The target was a DUF2513 domain-containing protein: MKRDWELIRKIMLAIEASPCDMQVSSFSIKDYDPEIVGYHIKLLSDALLVEAINSSSDETMYEYYAQDLTLAGHEFLDNIRSDTNWNKIKTLIKSKGGELTFETIKAAASYMIVKLFS

The starting nanobody, numbered sequentially along its chain, was: EVQLVESGGGVVQPGGSLRLSCAASGFTFSSAYLYWYRQAAGIERELIASISISGSTRYVDSVKGRFTISRDNSENTMYLQMNSLRAEDTGLYYCAAYEWDDDRGSYDSYWGQGTLVTVSS

Every effect on binding described here is a prediction from modeled structures, not a measurement.

## Design 1

The starting nanobody served as the template for Y33W and Y107D. In CDR1, Y33 only grazed target M1. In CDR3, Y107 lay against target K2 and D4 and hydrogen-bonded to both.

The pair was predicted to be very harmful, and no reliable binding pose emerged. Aspartate probably sacrificed the ring's packing while bringing a negative charge close to target D4.

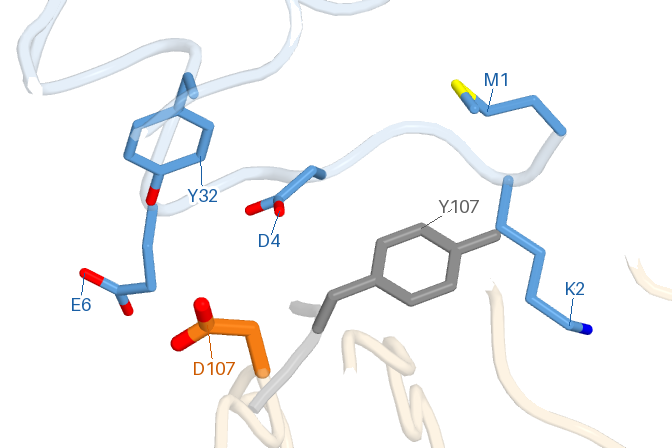
Y107D overlaid on the template's pose, with the old side chain gray, the new one orange, and target residues including K2 and D4 blue. Only one of the repeated predictions is pictured each time, with dashes for its possible hydrogen bonds; some don't hold up in repeat predictions, and the text doesn't count them.

## Design 2

R104Y and G105N changed neighbors in CDR3. R104 had marginal contact with target E6 and K90, while G105 made a backbone-to-backbone hydrogen bond with target W5.

This design ranked far lower than the template and could not be placed with confidence. A side chain at 105 may have obstructed the close backbone approach that glycine allowed, although R104Y could also have contributed.

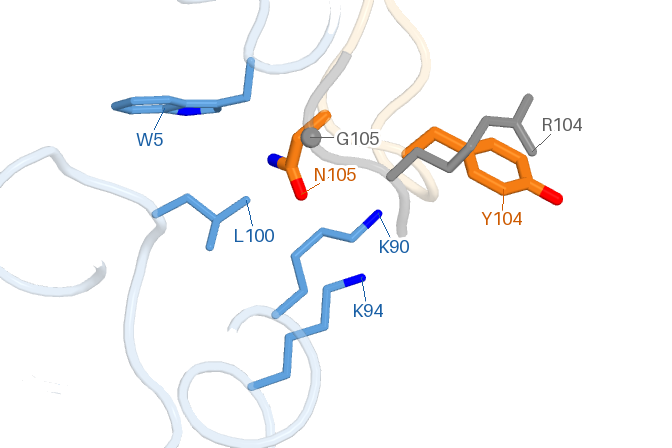
G105N and R104Y with target W5, K90, K94 and L100.

## Design 3

Y98W and Y107Q replaced two CDR3 tyrosines. Y98 rested on target Y32 and I36 and hydrogen-bonded to the backbone of D31; Y107 held target K2 and D4.

The replacements were predicted to diminish binding sharply, leaving the pose uncertain. Tryptophan may have been too bulky at 98, and glutamine lacked the flat packing surface of Y107.

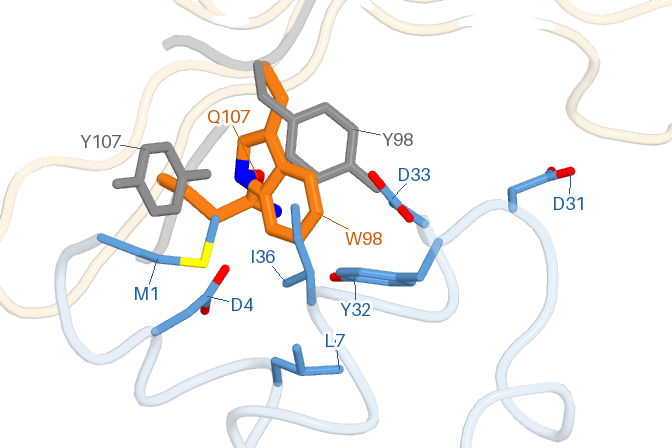
Y98W and Y107Q on the template's pose, near target D4, D31, Y32 and I36.

## Design 4

Y98V was paired with R104G. The tyrosine had contacted target D31, Y32 and I36, whereas the arginine only brushed target E6 and K90.

The result was computed to be strongly unfavorable, with no dependable pose. Valine is hydrophobic but was perhaps too short to reach the same patch, and an extra glycine may have loosened the loop.

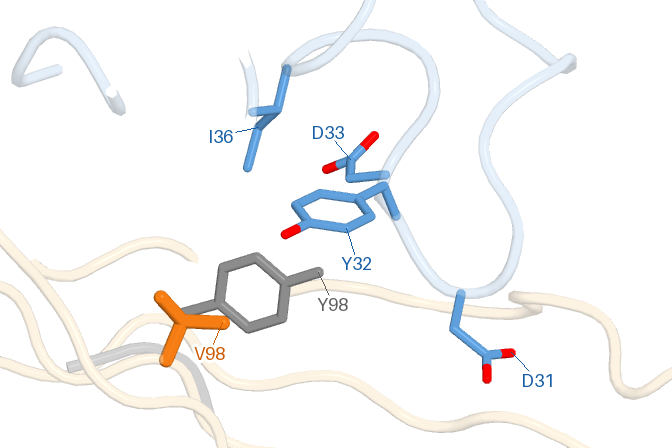
Y98V on the template's pose, beside target D31, Y32, D33 and I36.

## Design 5

Y35M and S106A altered the binder residues lying against target D33 and E6, respectively.

Together they ranked far below the template, and the model settled on no convincing complex. Losing the tyrosine ring beside target D33 was a plausible cause, but this pairing could not separate the two effects.

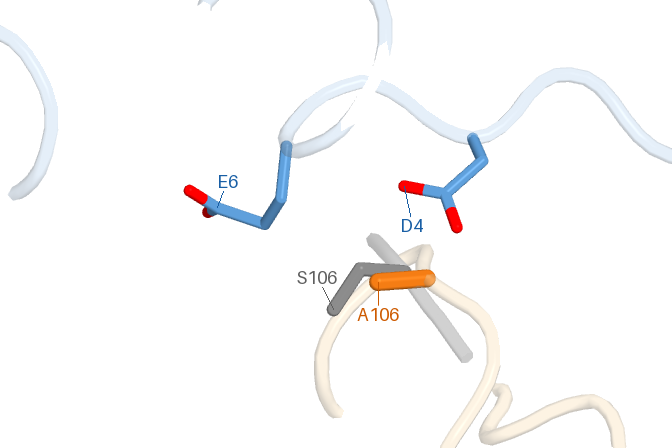
S106A with target D4 and E6.

## Design 6

S50H, in CDR2, was combined with S106A. S50 scarcely reached target D33, and S106 sat against target E6.

The combination was predicted to be very harmful. No trustworthy pose remained to explain why, though histidine may have needed more room than position 50 offered.

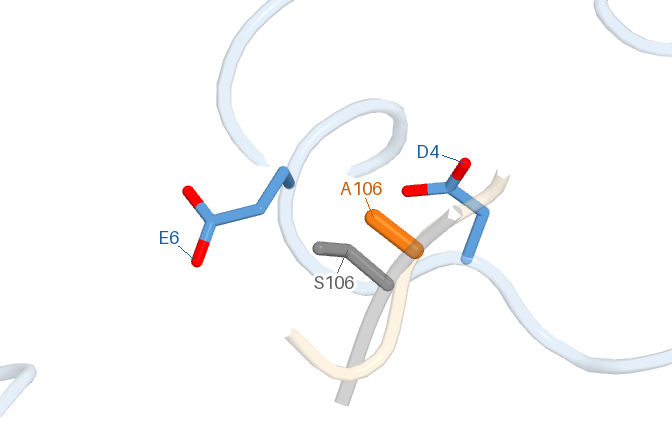
S106A beside target residues D4 and E6.

## Design 7

S50Q and R104I replaced two lightly engaged residues, S50 near target D33 and R104 near target E6 and K90.

Predicted binding was greatly diminished, and the nanobody's placement became unreliable. Like histidine, glutamine may have crowded position 50. A residue that makes little contact is not necessarily free to change.

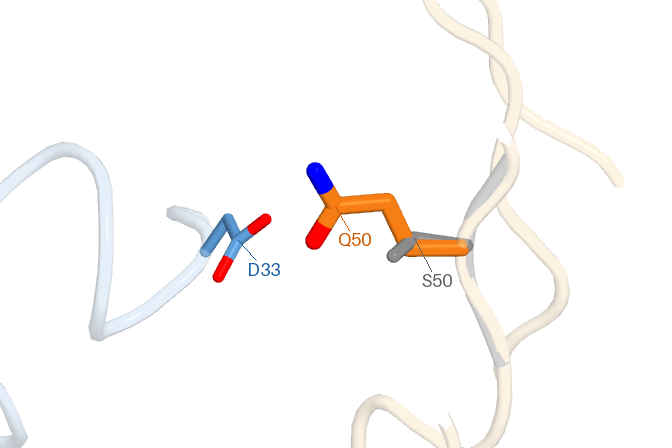
S50Q on the template's pose, with target D33.

## Design 8

Y35V shortened a side chain that rested on target D33. G105A added a methyl group where the binder's backbone bonded to that of target W5.

The design ranked far lower and had no well-defined pose. Lost packing at 35, crowding at 105, or both could have been responsible.

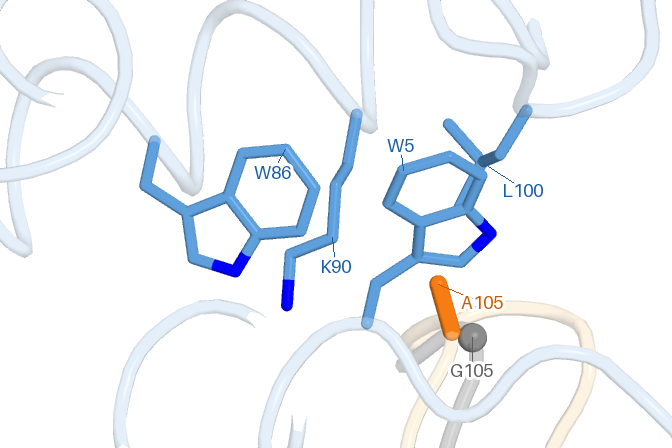
G105A on the template's pose, with target W5, W86, K90 and L100.

## Design 9

Y35R and Y107V exchanged the tyrosine against target D33 and the one against target K2 and D4.

These replacements were computed to be highly unfavorable, and no credible pose resulted. Arginine can pair with aspartate, but any attraction to target D33 apparently did not make up for removing both rings.

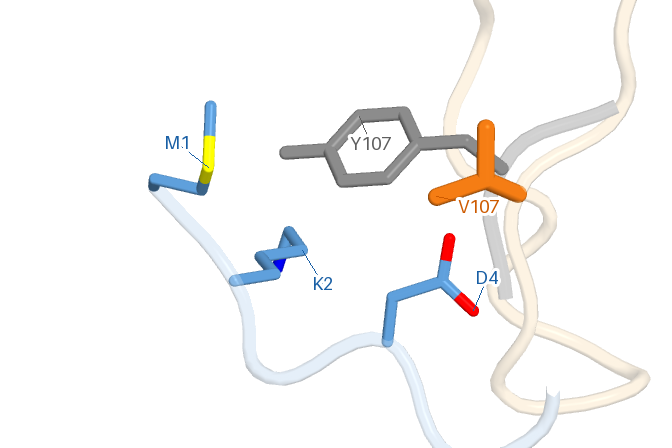
Y107V on the template's pose, near target M1, K2 and D4.

## Design 10

Y98S and S106Y swapped residue types within CDR3. Y98 had touched target D31, Y32 and I36, and S106 had touched target E6.

The swap was predicted to diminish binding severely, with the pose unresolved. Small, polar serine probably left target Y32 and I36 uncovered; the effect of S106Y alone was unknown.

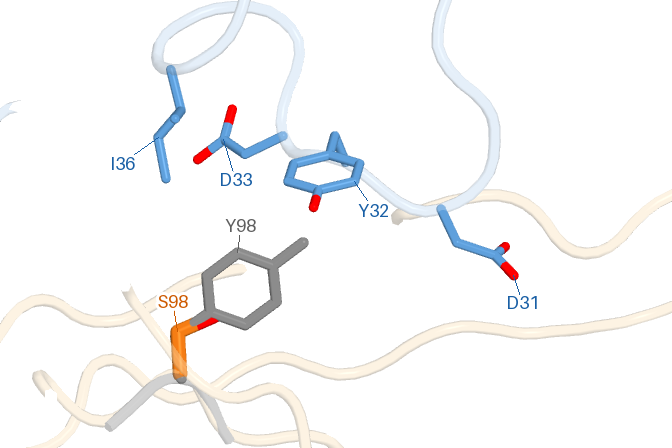
Y98S on the template's pose, with target D31, Y32, D33 and I36.

## Design 11

W100E was introduced with R104W. W100 had leaned on target K2 and R3, while R104 skimmed target E6 and K90.

This design fell far below the template in rank and gave no reliable complex. Although glutamate complements the charge of lysine and arginine, their long hydrocarbon stems may have been better served by an aromatic face.

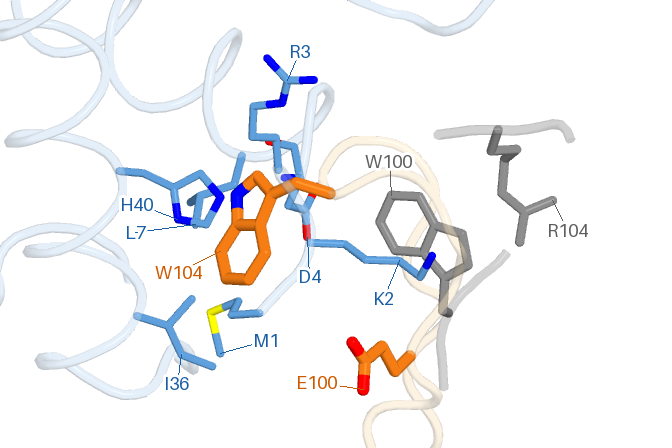
R104W and W100E on the template's pose, with target residues including K2, R3 and D4.

## Design 12

Y98R and Y107V replaced the rings that covered target Y32 and I36 and target K2 and D4, respectively.

The pair was predicted to be very harmful, and its contacts could not be assigned confidently. A charge at 98 probably suited the hydrophobic patch poorly, and valine offered less packing surface at 107.

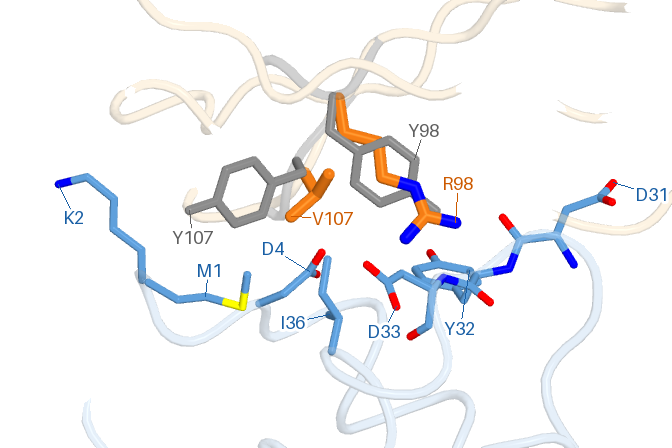
Y107V and Y98R on the template's pose, near target K2, D4, Y32 and I36.

## Design 13

Y33F and R58K were made next. Y33 hardly touched target M1, while R58, in CDR2, lay against target E35 and formed a salt bridge with it.

The design ranked far lower, without a dependable pose, so the starting nanobody remained the template. Lysine kept the charge but perhaps lacked arginine's reach and hydrogen-bonding geometry. A role for the Y33 hydroxyl could not be excluded.

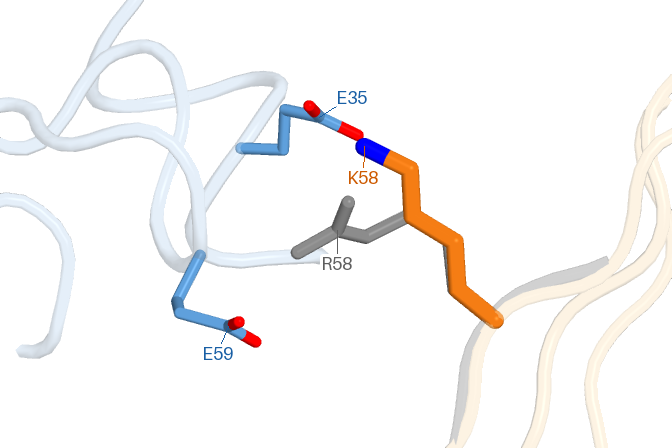
R58K on the template's pose, with target E35 and E59.

## Design 14

W100Y and D102E both changed CDR3. W100 had rested on target K2 and R3, and D102 had only grazed target K94.

The pair was predicted to boost binding, and this design became the template. Y100 retained packing against target K2. E102 formed a salt bridge with that lysine and, through its own backbone, a hydrogen bond to target K94. Binder Y107 also gained contact with target M1. Keeping a ring against target K2 while pairing its charge probably helped, though neither replacement was tested alone.

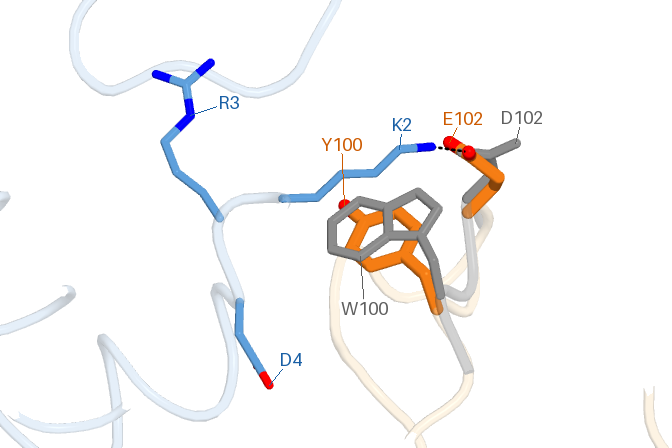
W100Y and D102E with target K2, R3 and D4.

## Design 15

Y35H and S106Y were made in the new template, where Y35 sat against target D33 and S106 against target E6.

The outcome was computed to be strongly unfavorable, and the template was kept. H35 touched and hydrogen-bonded to target D33, Y106 covered target D4 and E6, and binder Y33 gained packing on target D33 and I36. However, binder L47 shifted from target D33 to P34, and R58 lost its packing and salt bridge with target E35. That loss may have outweighed the local gains.

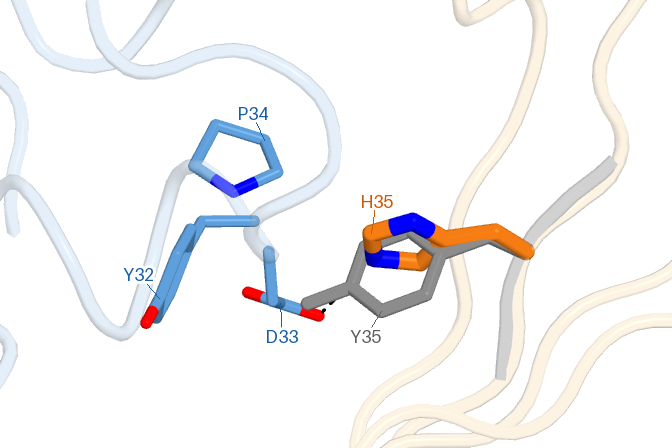
Y35H near target Y32, D33 and P34, with the old binder overlaid on the new pose.

## Design 16

Y98M was combined with S106Y. In the template, Y98 lay on target Y32 and hydrogen-bonded to the backbone of D31, while S106 touched target E6.

This design ranked higher and took over as the template. M98 gave up the hydrogen bond but packed against both target Y32 and I36, and Y106 stayed against target E6. Binder Y35 gained a hydrogen bond to target D33, and R58 gained one to the backbone of target E59. Binder L47 moved from target D33 to P34, Y33 lost its packing on target M1, and E102 lost its bond to target K94.

Flexible, hydrophobic methionine plausibly fitted where tryptophan, valine, serine and arginine had not, although the gain belonged to the pair.

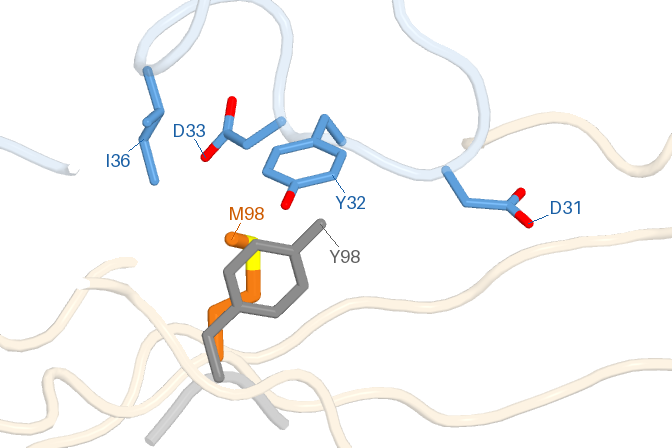
Y98M with target D31, Y32, D33 and I36.

## Design 17

Y33G and R58T shortened two side chains. Y33 lightly touched target M1 and D33. R58 packed and formed a salt bridge with target E35, and also bonded to the backbone of target E59.

The replacements were predicted to be very harmful and were not retained. The pose was uncertain, but short, neutral threonine could not have preserved the salt bridge, and glycine may have made CDR1 more mobile.

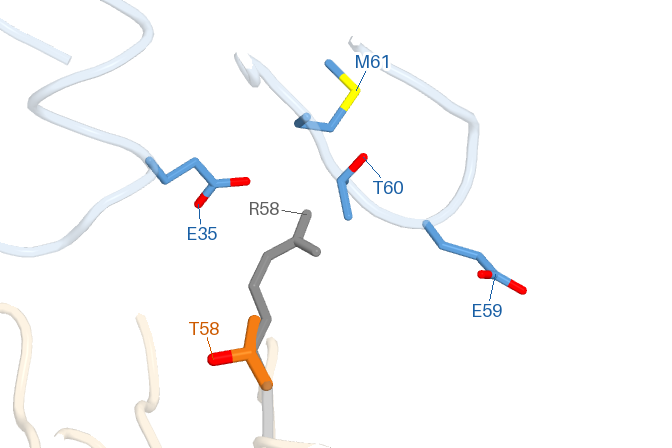
R58T on the template's pose, with target E35, E59, T60 and M61.

## Design 18

Y33W accompanied Y106R. Y33 had brushed target M1 and D33, and Y106 had rested on target E6.

The design ranked far below the template, which stayed in place. W33 made only glancing contact with target M1, D33 and E35, while R106 lay against target E6 without a salt bridge. These similar contacts did not explain the large drop.

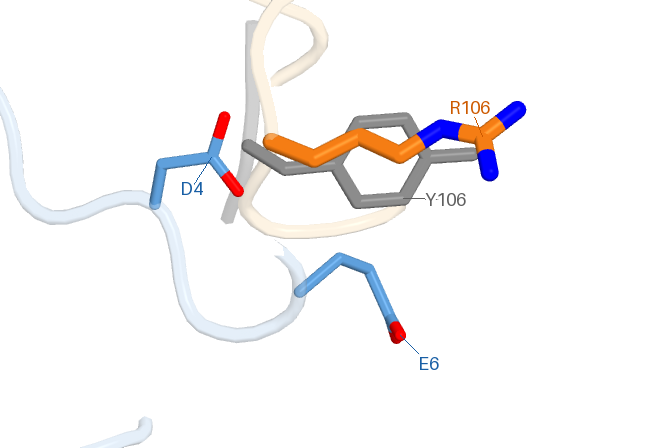
Y106R with target D4 and E6.

## Design 19

E102D restored the original aspartate, and Y106A removed a ring. E102 had packed against target K2 and paired with its charge; Y106 had touched target E6.

The combination was predicted to be helpful and was carried forward. D102 kept the salt bridge and made a backbone hydrogen bond to target K94, while A106 still reached target E6. Binder Y37 regained a hydrogen bond to the backbone of target D31, and L47 returned from target P34 to D33. Packing was lost between binder Y100 and target R3, and between binder Y107 and target I36. The smaller side chains may together have let the nanobody seat more comfortably.

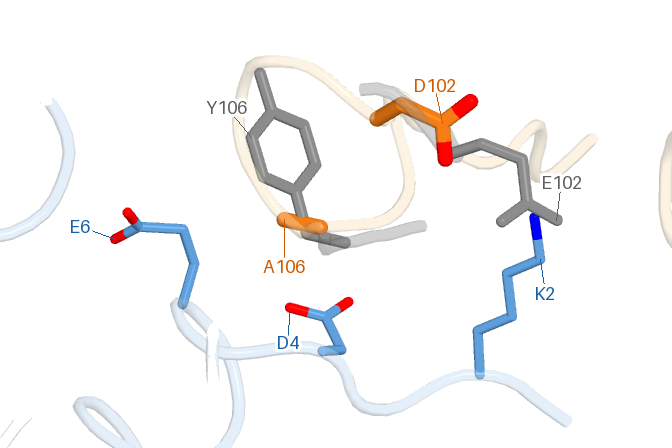
E102D and Y106A with target K2, D4 and E6.

## The resulting nanobody

Design 19 was the best overall: EVQLVESGGGVVQPGGSLRLSCAASGFTFSSAYLYWYRQAAGIERELIASISISGSTRYVDSVKGRFTISRDNSENTMYLQMNSLRAEDTGLYYCAAMEYDDDRGAYDSYWGQGTLVTVSS

It differed from the start by Y98M, W100Y and S106A, ranked far higher, and had a confidently modeled interface.

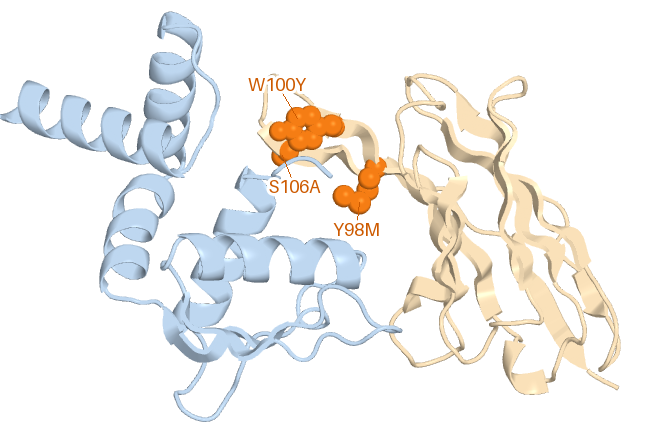
The whole final complex, with the target pale blue, the binder pale orange, and side chains that differ from the start as orange spheres.

## What the predictions favored

Along the target's N-terminal stretch, the predictions favored aromatic binder residues at 100 and 107, both against target K2, with an acidic residue at 102 to pair with that lysine. Y100 also bonded to the backbone of target R3, Y107 engaged target D4, and G105 met the backbone of target W5. Alanine sufficed at 106, although both alanine and tyrosine appeared there in higher- and lower-ranking designs.

Around target residues 31 to 36, the favored binder offered a flexible hydrophobic methionine at 98 for target Y32 and I36, tyrosine at 35 for target D33, and arginine at 58 for salt bridges with target D33 and E35. The framework contributed too: Y37, R45 and W111 surrounded target D31, with R45 pairing its charge, and L47 rested on target D33.

The predictions argued against removing the rings at binder positions 100 and 107, replacing Y35 or R58, enlarging S50 or G105, or making 98 very bulky, short or charged. Changes to binder Y33 and R104 also appeared only in much lower-ranking designs. Because every replacement came with a partner, these cautions applied more firmly to the pairs than to any single position.